Engineer: What kind of surface does this minibinder cover on its target, a competence protein from Streptococcaceae?

Target: MLHDEKQDLHFWFQDIDELGKQYRQRGLYLFAGPVGSGKTTLMHELAKSLFKGQQVMSIEDPVEIKQDDMLQLQLNEAIGLTYENLIKLSLRHRPDLLIIGEIRDSETARAVIRASLTGATVFSTIHAKSIRGVYERLLELGVSEEELAVVLQGVCYQRLIGGGGIVDFASKDYQDHQPTSWNEQIDQLLKDGHITSLQAETEKIIYS

Starting binder: DDDDDDEKADEVLKKLSKEEFKNLEKMYKFFQKRNGELYGFFTISIKAYVKFLIRFLSSDQVIALIKAMQ

Here is the predicted structure of the unmutated complex.
């Protein structure tokens, strides 16, 4: 991300309010995509919309933008302020929503799962190539299928394509998720002249 | 044990500047408001809140956390 540019995220086919209807249950919601996909921006926009006036905490590395409507905690690995111990501390503050900046290792994944098991709603980001990829990544990080069945309530997958966001969402059957909606959106961008045939081939999701 | 926590909390409070103390107050107000909403009545002192924090983090970690807040 370029620090000196304004980040205005345009979505080709999604309305934030309609997408927000998918987030009605307490549990773990993951926002996935490659670096620069806008997943963090979408996560924060949904948090603001869904938890307006409620008690929100975040744990970030670092806090980039001050947000007066939540309590933002910053990592400091050098002195042992990690996702794991800040998650534990944050849960004792009993937030309505806990935002974890990113899941990038097994210890953080385990801490996020434990937090979600207490009944808190948790939002976090994760790098992956698809919704199936998110599920596979969590297993690789040591999270069991049994734990995911209990806590995982949704996965939102996003890329920036042709200057706007493309989003896919799953609330179940993550490991068997079909990219039908994703690939139809790509075909529509091509049909509308927003991307080239080569870009469409590159951005379609095909499972082997 | 409780007397040791009192001394540690006092040391944390002494090490905070006026601006850093405002950061601690933000955390404290979040905690106090949330517990009041859940239980109907909840009052602890800011020193008691710091004693709560040092049960999870070292005194140096508490200070660093507070200093880094926005």
């Amino acid at each position: 991300m370029l620090h000196d540019e304004k980040q205005d995220l345009h979505f080709w086919f999604q309305d934030i309010d309609e997408l927000g209807k998918q987030y009605r249950q307490r549990g773990l919601y993951l926002f996935a995509g490659p670096v620069g996909s806008g997943k963090t921006t979408l996560m924060h926009e949904l948090a603001k919309s869904l938890f307006k006036g409620q008690q929100v905490m975040s744990i970030e590395d670092p806090v980039e933008i001050k947000q007066d409507d939540m309590l933002q905690l910053q990592l400091n690995e050098a002195i042992g302020l990690t996702y794991e111990n800040l998650i534990k501390l944050s849960l004792r503050h009993r937030p309505d929503l806990l935002i974890i900046g990113e899941i990038r290792d097994s210890e953080t994944a385990r801490a996020v799962i434990r937090a979600s098991l207490t009944g808190a709603t948790v939002f976090s980001t994760i790098h992956a190539k698809s919704i199936r990829g998110v599920y596979e990544r969590l297993l690789e990080l040591g999270v069991s299928e049994e734990e995911l069945a209990v806590v995982l309530q949704g996965v939102c997958y996003q890329r920036l394509i042709g200057g706007g966001g493309i989003v896919d969402f799953a609330s179940k059957d993550y490991q068997d998720h079909q990219p039908t909606s994703w690939n139809e959106q790509i075909d529509q961008l091509l049909k509308d002249g927003h991307i080239t045939s080569l870009q469409a081939e590159t951005e379609k999701i095909i499972y082997s | 044990d409780d007397d040791d926590d009192d001394e540690k909390a006092d040391e944390v409070l002494k090490k905070l500047s006026k601006e850093e103390f405002k950061n601690l107050e933000k955390m404290y107000k979040f905690f106090q408001k949330r517990n009041g909403e859940l239980y109907g009545f909840f009052t602890i002192s800011i020193k008691a809140y710091v004693k709560f924090l040092i049960r999870f983090l070292s005194s140096d970690q508490v200070i660093a956390l507070i200093k880094a807040m926005q």

Analyst: It covers a leucine-rich patch of strands, helix and loops, bordered by the target's R92, H93, R94 and D96. The binder's second helix lies against the strands, its third meets target L89, R92 and H93, and its fourth reaches target I79 and L81. All structures and changes in binding here come from computation, not measurement.

Engineer: Is the binder with M27->R/F52->M/F56->M stronger, weaker or unchanged?

Analyst: Much weaker, by prediction. Binder M52 keeps target R92 but loses H93, and the unmutated F30 and L65 lose target P95 and L86, respectively. Packing may loosen across the site, though no single mutation can be blamed. The starting design stays.

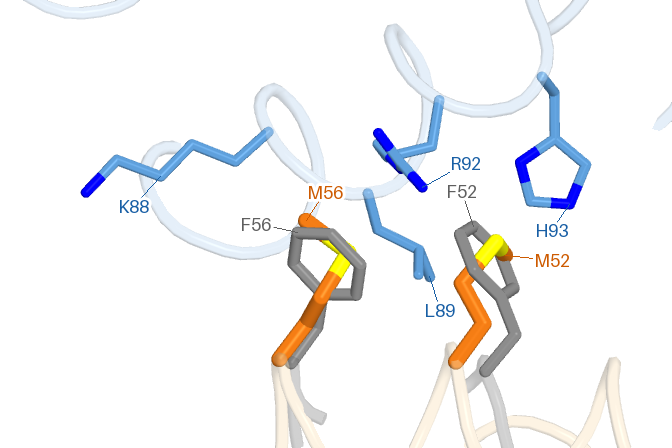
F56->M and F52->M near target K88, L89, R92 and H93, with old side chains gray, new ones orange and target residues blue. In every panel, a dashed line is a polar contact in that particular model; the text follows the consensus of the predictions, so the two can differ.

Engineer: Does M27->F/F52->R/F56->W improve binding?

Analyst: No, predicted binding is neither better nor worse. Binder F27 adds target L73, and W56 keeps target L89 and R92, but R52 makes no lasting contact. Gains and losses may cancel, and the mutations are not kept.

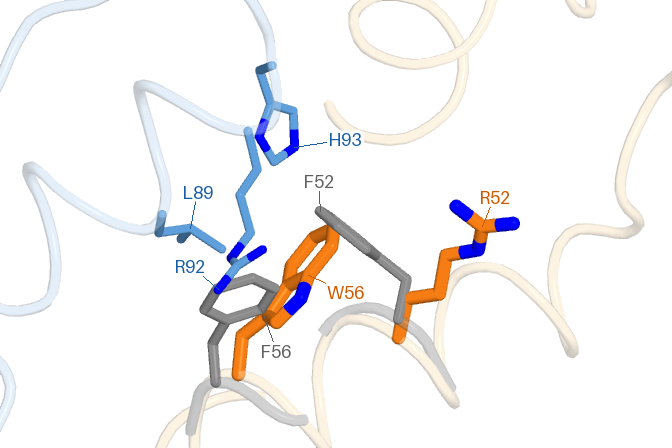
F56->W and F52->R beside target L89, R92 and H93.

Engineer: Which way does affinity move with F30->R/R34->E?

Analyst: Sharply downward in the prediction, with no reliable bound arrangement. Originally, binder F30 nestles among target V56, M57, L71, H93 and P95, while binder R34 forms a salt bridge with target D96. A charge in that largely greasy site and an acid facing an acid are both plausible costs.

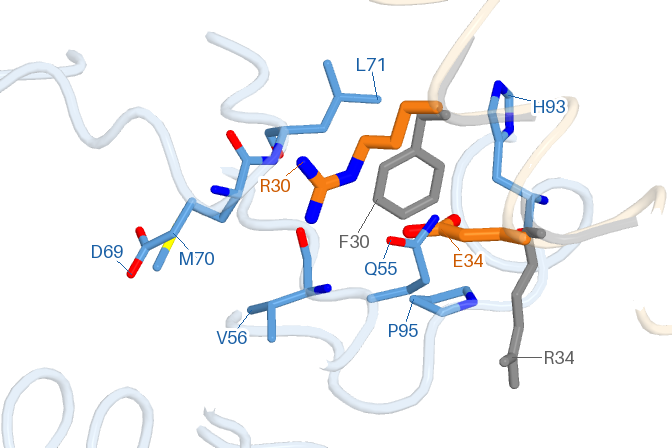
F30->R and R34->E laid onto the earlier pose, near target Q55, V56, L71, H93 and P95.

Engineer: Where does F31->H/L38->M/L57->H fall: stronger, weaker or unchanged?

Analyst: It is predicted to be far weaker. Beforehand, binder F31 touches target H93, binder L38 target R94, and binder L57 target L81 and N85. The more polar histidines may replace that packing poorly, but the new placement is too uncertain to tell.

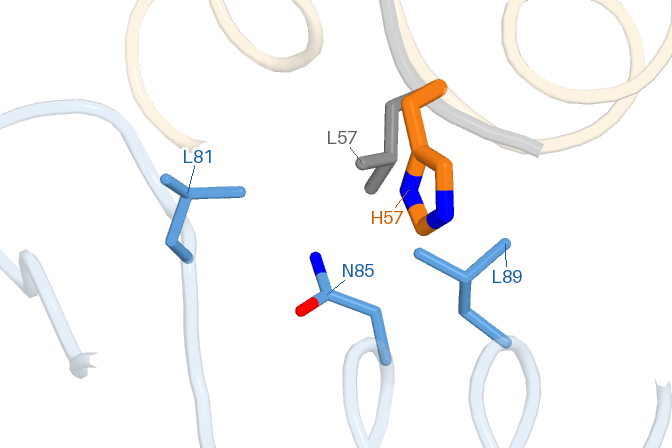
L57->H superimposed on the earlier pose, beside target L81, N85 and L89.

Engineer: Is F31->Y/R34->K/R55->K an improvement?

Analyst: Yes, a predicted improvement, making this the best design so far. Binder Y31 keeps a ring against target H93. Binder K34 retains the salt bridge to target D96, though it lacks arginine's hydrogen bond to the target R94 backbone. Binder position 55 has no steady contact either way. The contacts don't explain the gain, but all three mutations carry forward.

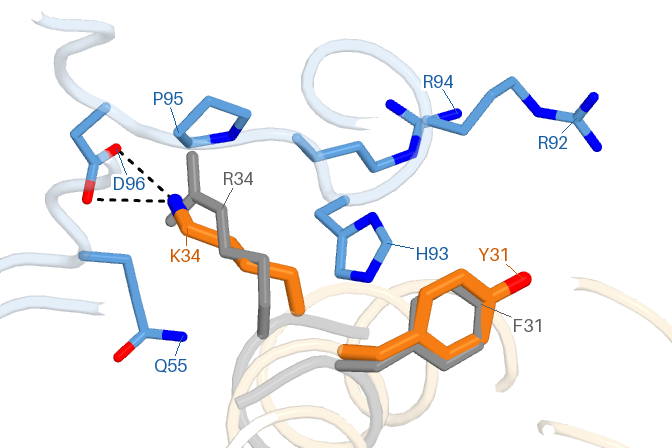
R34->K and F31->Y with target Q55, H93, R94 and D96.

Engineer: From there, where does Y31->W/L38->Q/F52->L take affinity?

Analyst: Nowhere; computed affinity stays about level. Binder W31 adds a hydrogen bond to the target R92 backbone, while Q38 only grazes target R94. Binder L52 gives up target L89, R92 and H93. The new bond may offset lost packing, and the best design so far stands.

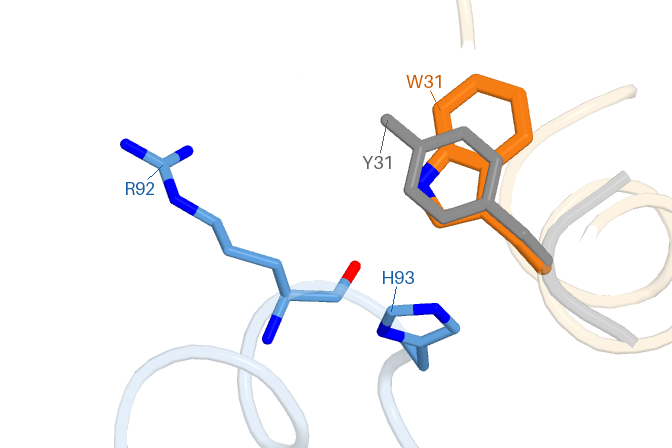
Y31->W next to target R92 and H93.

Engineer: How would you sort F52->L/L53->R?

Analyst: As a much weaker predicted binder, without a dependable placement. The previous design tolerates L52, albeit with different companions, so suspicion falls on R53. It puts a charge where the binder's leucine rests against target L89.

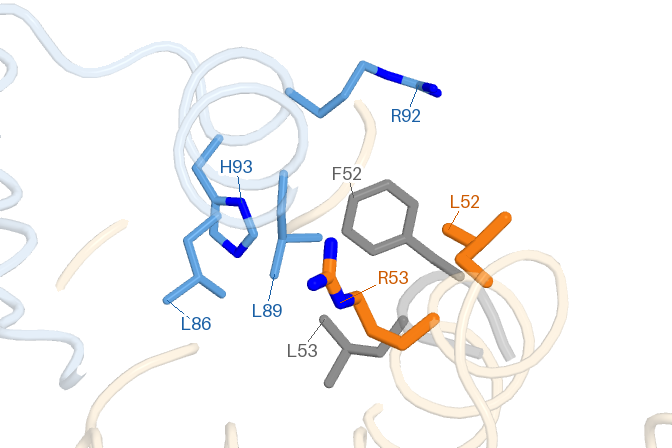
F52->L and L53->R overlaid on the earlier pose, with target L86, L89, R92 and H93.

Engineer: Does L53->F/F56->V bind better?

Analyst: No, a large regression is predicted. Binder F53 still meets target L89, but V56 trades target R92 for N85, and binder F52 loses target L89 and H93. Enlarging one side chain while shrinking its neighbor may upset how the third helix sits.

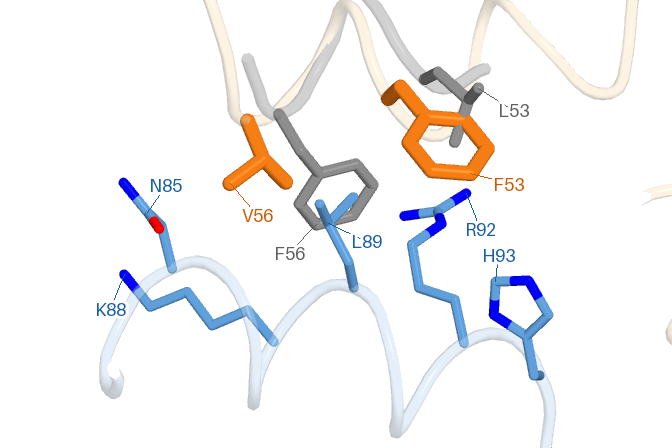
F56->V and L53->F near target N85, L89, R92 and H93.

Engineer: In which direction does Y49->Q/D60->E shift affinity?

Analyst: Steeply downward, as modelled, leaving the bound position unclear. Binder Y49 both packs against and hydrogen-bonds to target H93, whereas binder D60 merely brushes target I79. Losing the tyrosine seems the likelier cause, since glutamine can hydrogen-bond but offers no ring.

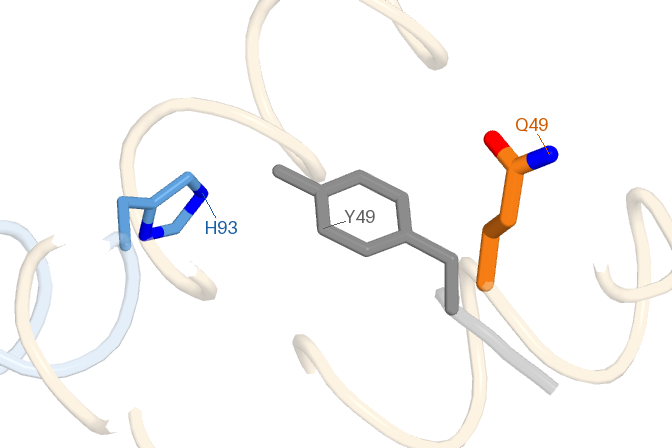
Y49->Q placed on the earlier pose, beside target H93.

Engineer: Stronger, weaker or no change for N35->D/L65->A?

Analyst: Much weaker is the prediction. Binder L65, on the fourth helix, fits among target L73, L81 and L86, while alanine scarcely reaches that L81. Binder D35 also loses asparagine's faint contacts. A gap left among the leucines is a reasonable explanation, though this design doesn't isolate it.

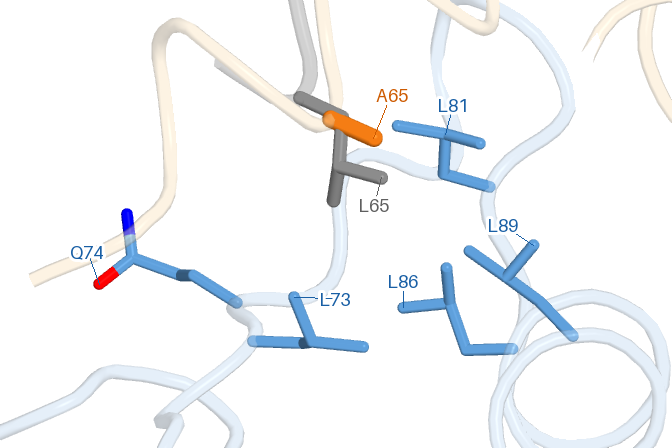
L65->A among target L73, L81 and L86.

Engineer: Does K34->D/L57->N/L65->V represent an improvement?

Analyst: No, predicted binding falls a long way, and the new contacts can't be trusted. The mutations reverse the charge facing target D96, put a polar group by target L81, and shorten the side chain reaching target L73 and L86. Any of these could contribute.

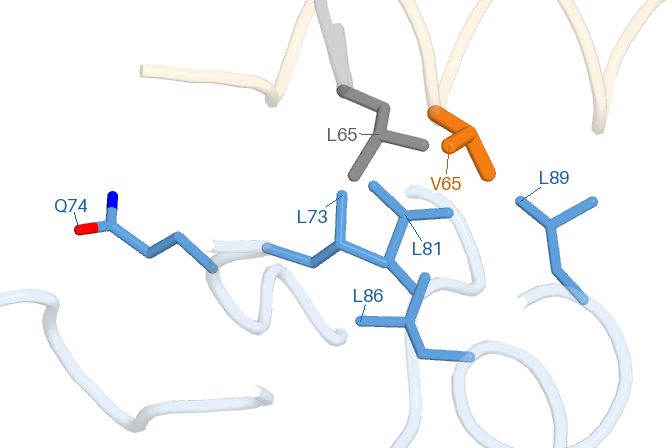
L65->V with target L73, L81 and L86.

Engineer: What happens to affinity with F52->Q/F56->V/Q61->W?

Analyst: It is expected to drop heavily. Binder Q52 has no stable contact, and V56 keeps only target R92. Binder W61 still touches target I79, but loses glutamine's hydrogen bond to that backbone and its contact with target L81. Both helices involved appear to lose grip.

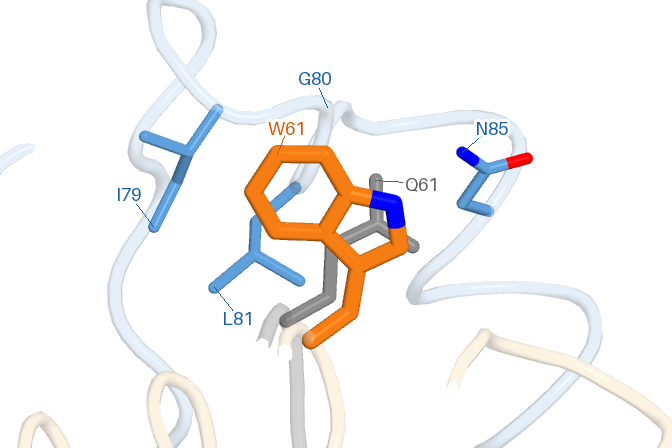
Q61->W beside target I79, G80, L81 and N85.

Engineer: Which bin does F56->Y/M69->V belong in?

Analyst: Stronger binder, by prediction, so it becomes the best design so far. Binder Y56 preserves the packing against target L89 and R92 and adds a hydrogen bond to that arginine. Binder V69 settles against target L71, which methionine hardly reaches, and binder Q70 gains a backbone hydrogen bond with target Q72. Either mutation could be responsible, and both carry forward.

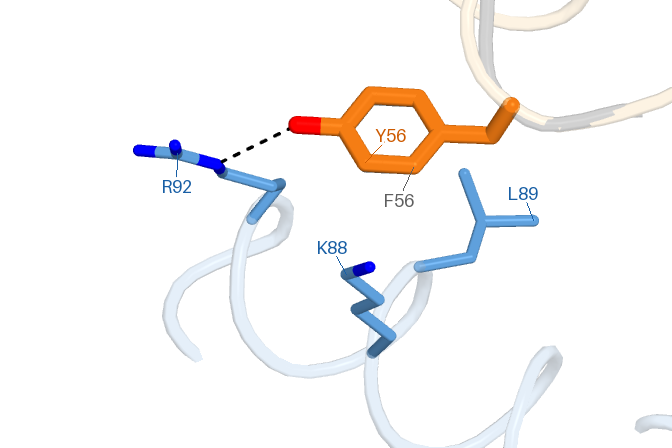
F56->Y near target K88, L89 and R92.

Engineer: Does F52->V/A68->N improve on that?

Analyst: No, modelled binding is about equal, so it isn't adopted. Binder V52 sheds most of the ring's packing, and N68 touches target Q74 as alanine does. Target R92 loses its hydrogen bond to binder Y56 but gains bonds to binder Y31 and N35, which may compensate.

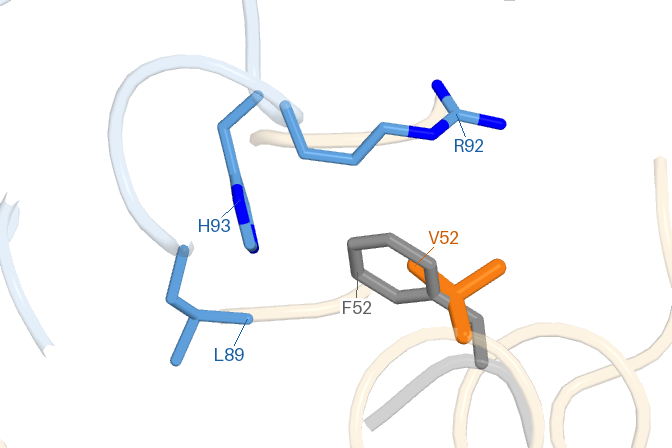
F52->V alongside target L89, R92 and H93.

Engineer: Which way does Y28->L/A68->N move affinity?

Analyst: It stays put in the prediction, and neither mutation is kept. Binder position 28 has no persistent contact before or after, and N68 again meets target Q74. Both substitutions seem to be tolerated.

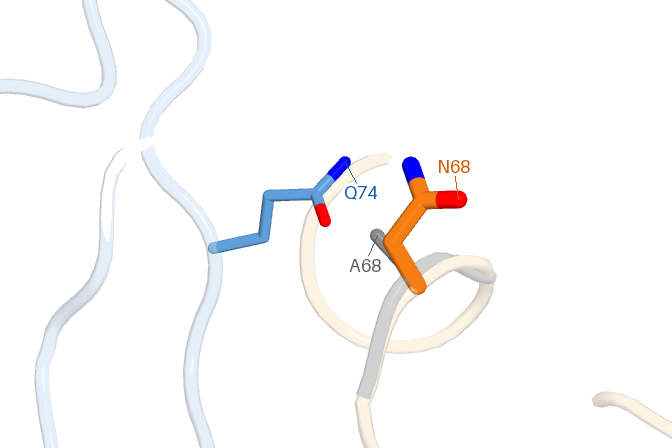
A68->N next to target Q74.

Engineer: Is K26->R/F52->V/Y56->D stronger, weaker or the same?

Analyst: About the same, as computed. Binder R26 loses a hydrogen bond to the target M70 backbone, and V52 retains only target R92. Binder D56 leaves target L89 but forms salt bridges with target K88 and R92. Charge pairing may make up for lost packing. The best design so far is unchanged.

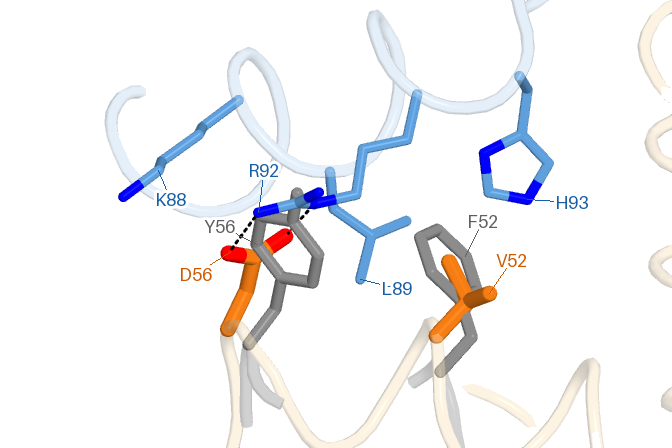
Y56->D and F52->V with target K88, L89, R92 and H93.

Engineer: Is binding better with F30->M/L57->M/A68->K?

Analyst: No, it is predicted to be far worse. The binder shifts, and none of the new side chains holds a contact, whereas binder L57 and A68 previously meet target L81 and Q74. Binder F30 has the broadest contacts to lose, so I suspect flexible methionine can't replace its flat ring.

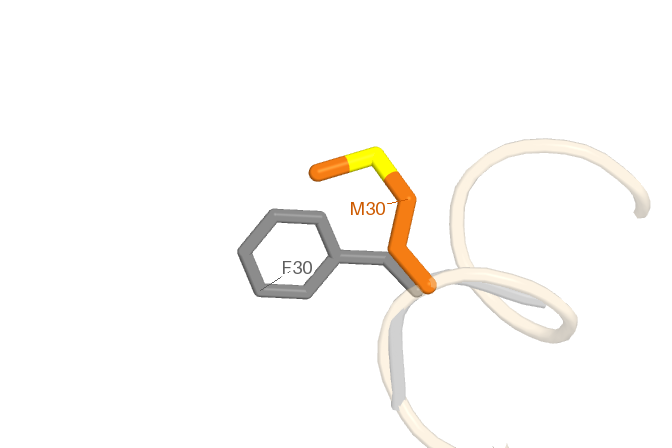
F30->M with the old binder laid onto the new pose and no target residue near enough to draw.

Engineer: Where does affinity go with L38->F/Q61->H?

Analyst: Far downward, according to the prediction. Binder H61 keeps the hydrogen bond to the target I79 backbone but loses target L81, while F38 loses a marginal contact with target R94. Binder L65 and A68 also part from target L86 and Q74, suggesting that the bond alone can't keep the fourth helix seated.

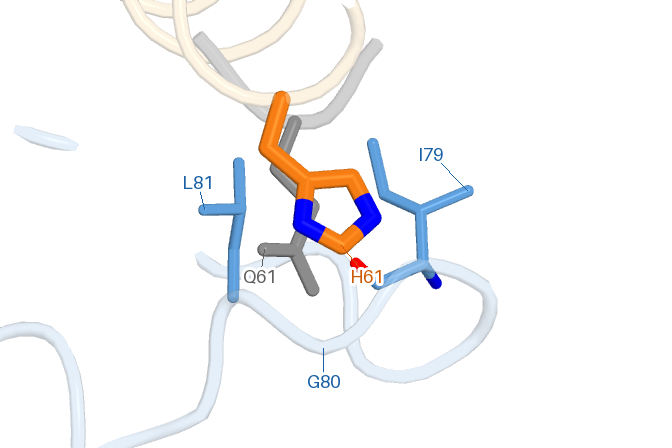
Q61->H near target I79, G80 and L81.

Engineer: Which design is best overall?

Analyst: The one carrying F31->Y/R34->K/R55->K/F56->Y/M69->V, which has a confidently modelled interface and is predicted to bind better than the start.

Final binder: DDDDDDEKADEVLKKLSKEEFKNLEKMYKFYQKKNGELYGFFTISIKAYVKFLIKYLSSDQVIALIKAVQ

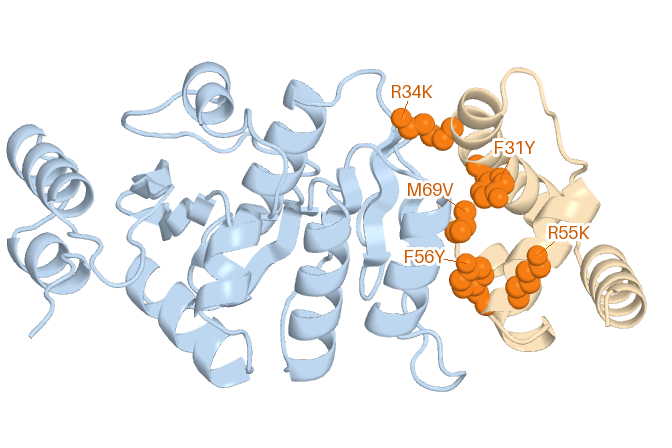
The whole final complex, with the target pale blue, the binder pale orange and side chains that differ from the start as orange spheres.

Engineer: So what does this target want from a binder?

Analyst: The predictions favor a hydrophobic core, although with mutations arriving in groups, each position's role is an inference. Binder F30 supplies a ring against target M57, L71 and P95, and binder Y31 and Y49 add rings around target H93. Binder leucines 53, 57 and 65 meet the target's own leucines, with binder V69 extending the patch.

Around that core, they favor a positive side chain at binder position 34 for target D96, and glutamine at 61 for target I79 and L81. At binder position 56, tyrosine combines packing with a hydrogen bond. Tryptophan and aspartate there appear in designs that hold level, while valine and methionine appear only in much weaker predicted binders. Binder position 52 looks more forgiving than its contacts suggest.

The changes to avoid, on these predictions, are removing the ring at binder position 30 or 49, putting an acid at 34, replacing the leucine at 53 or 57, shrinking 65, and introducing a ring at 61.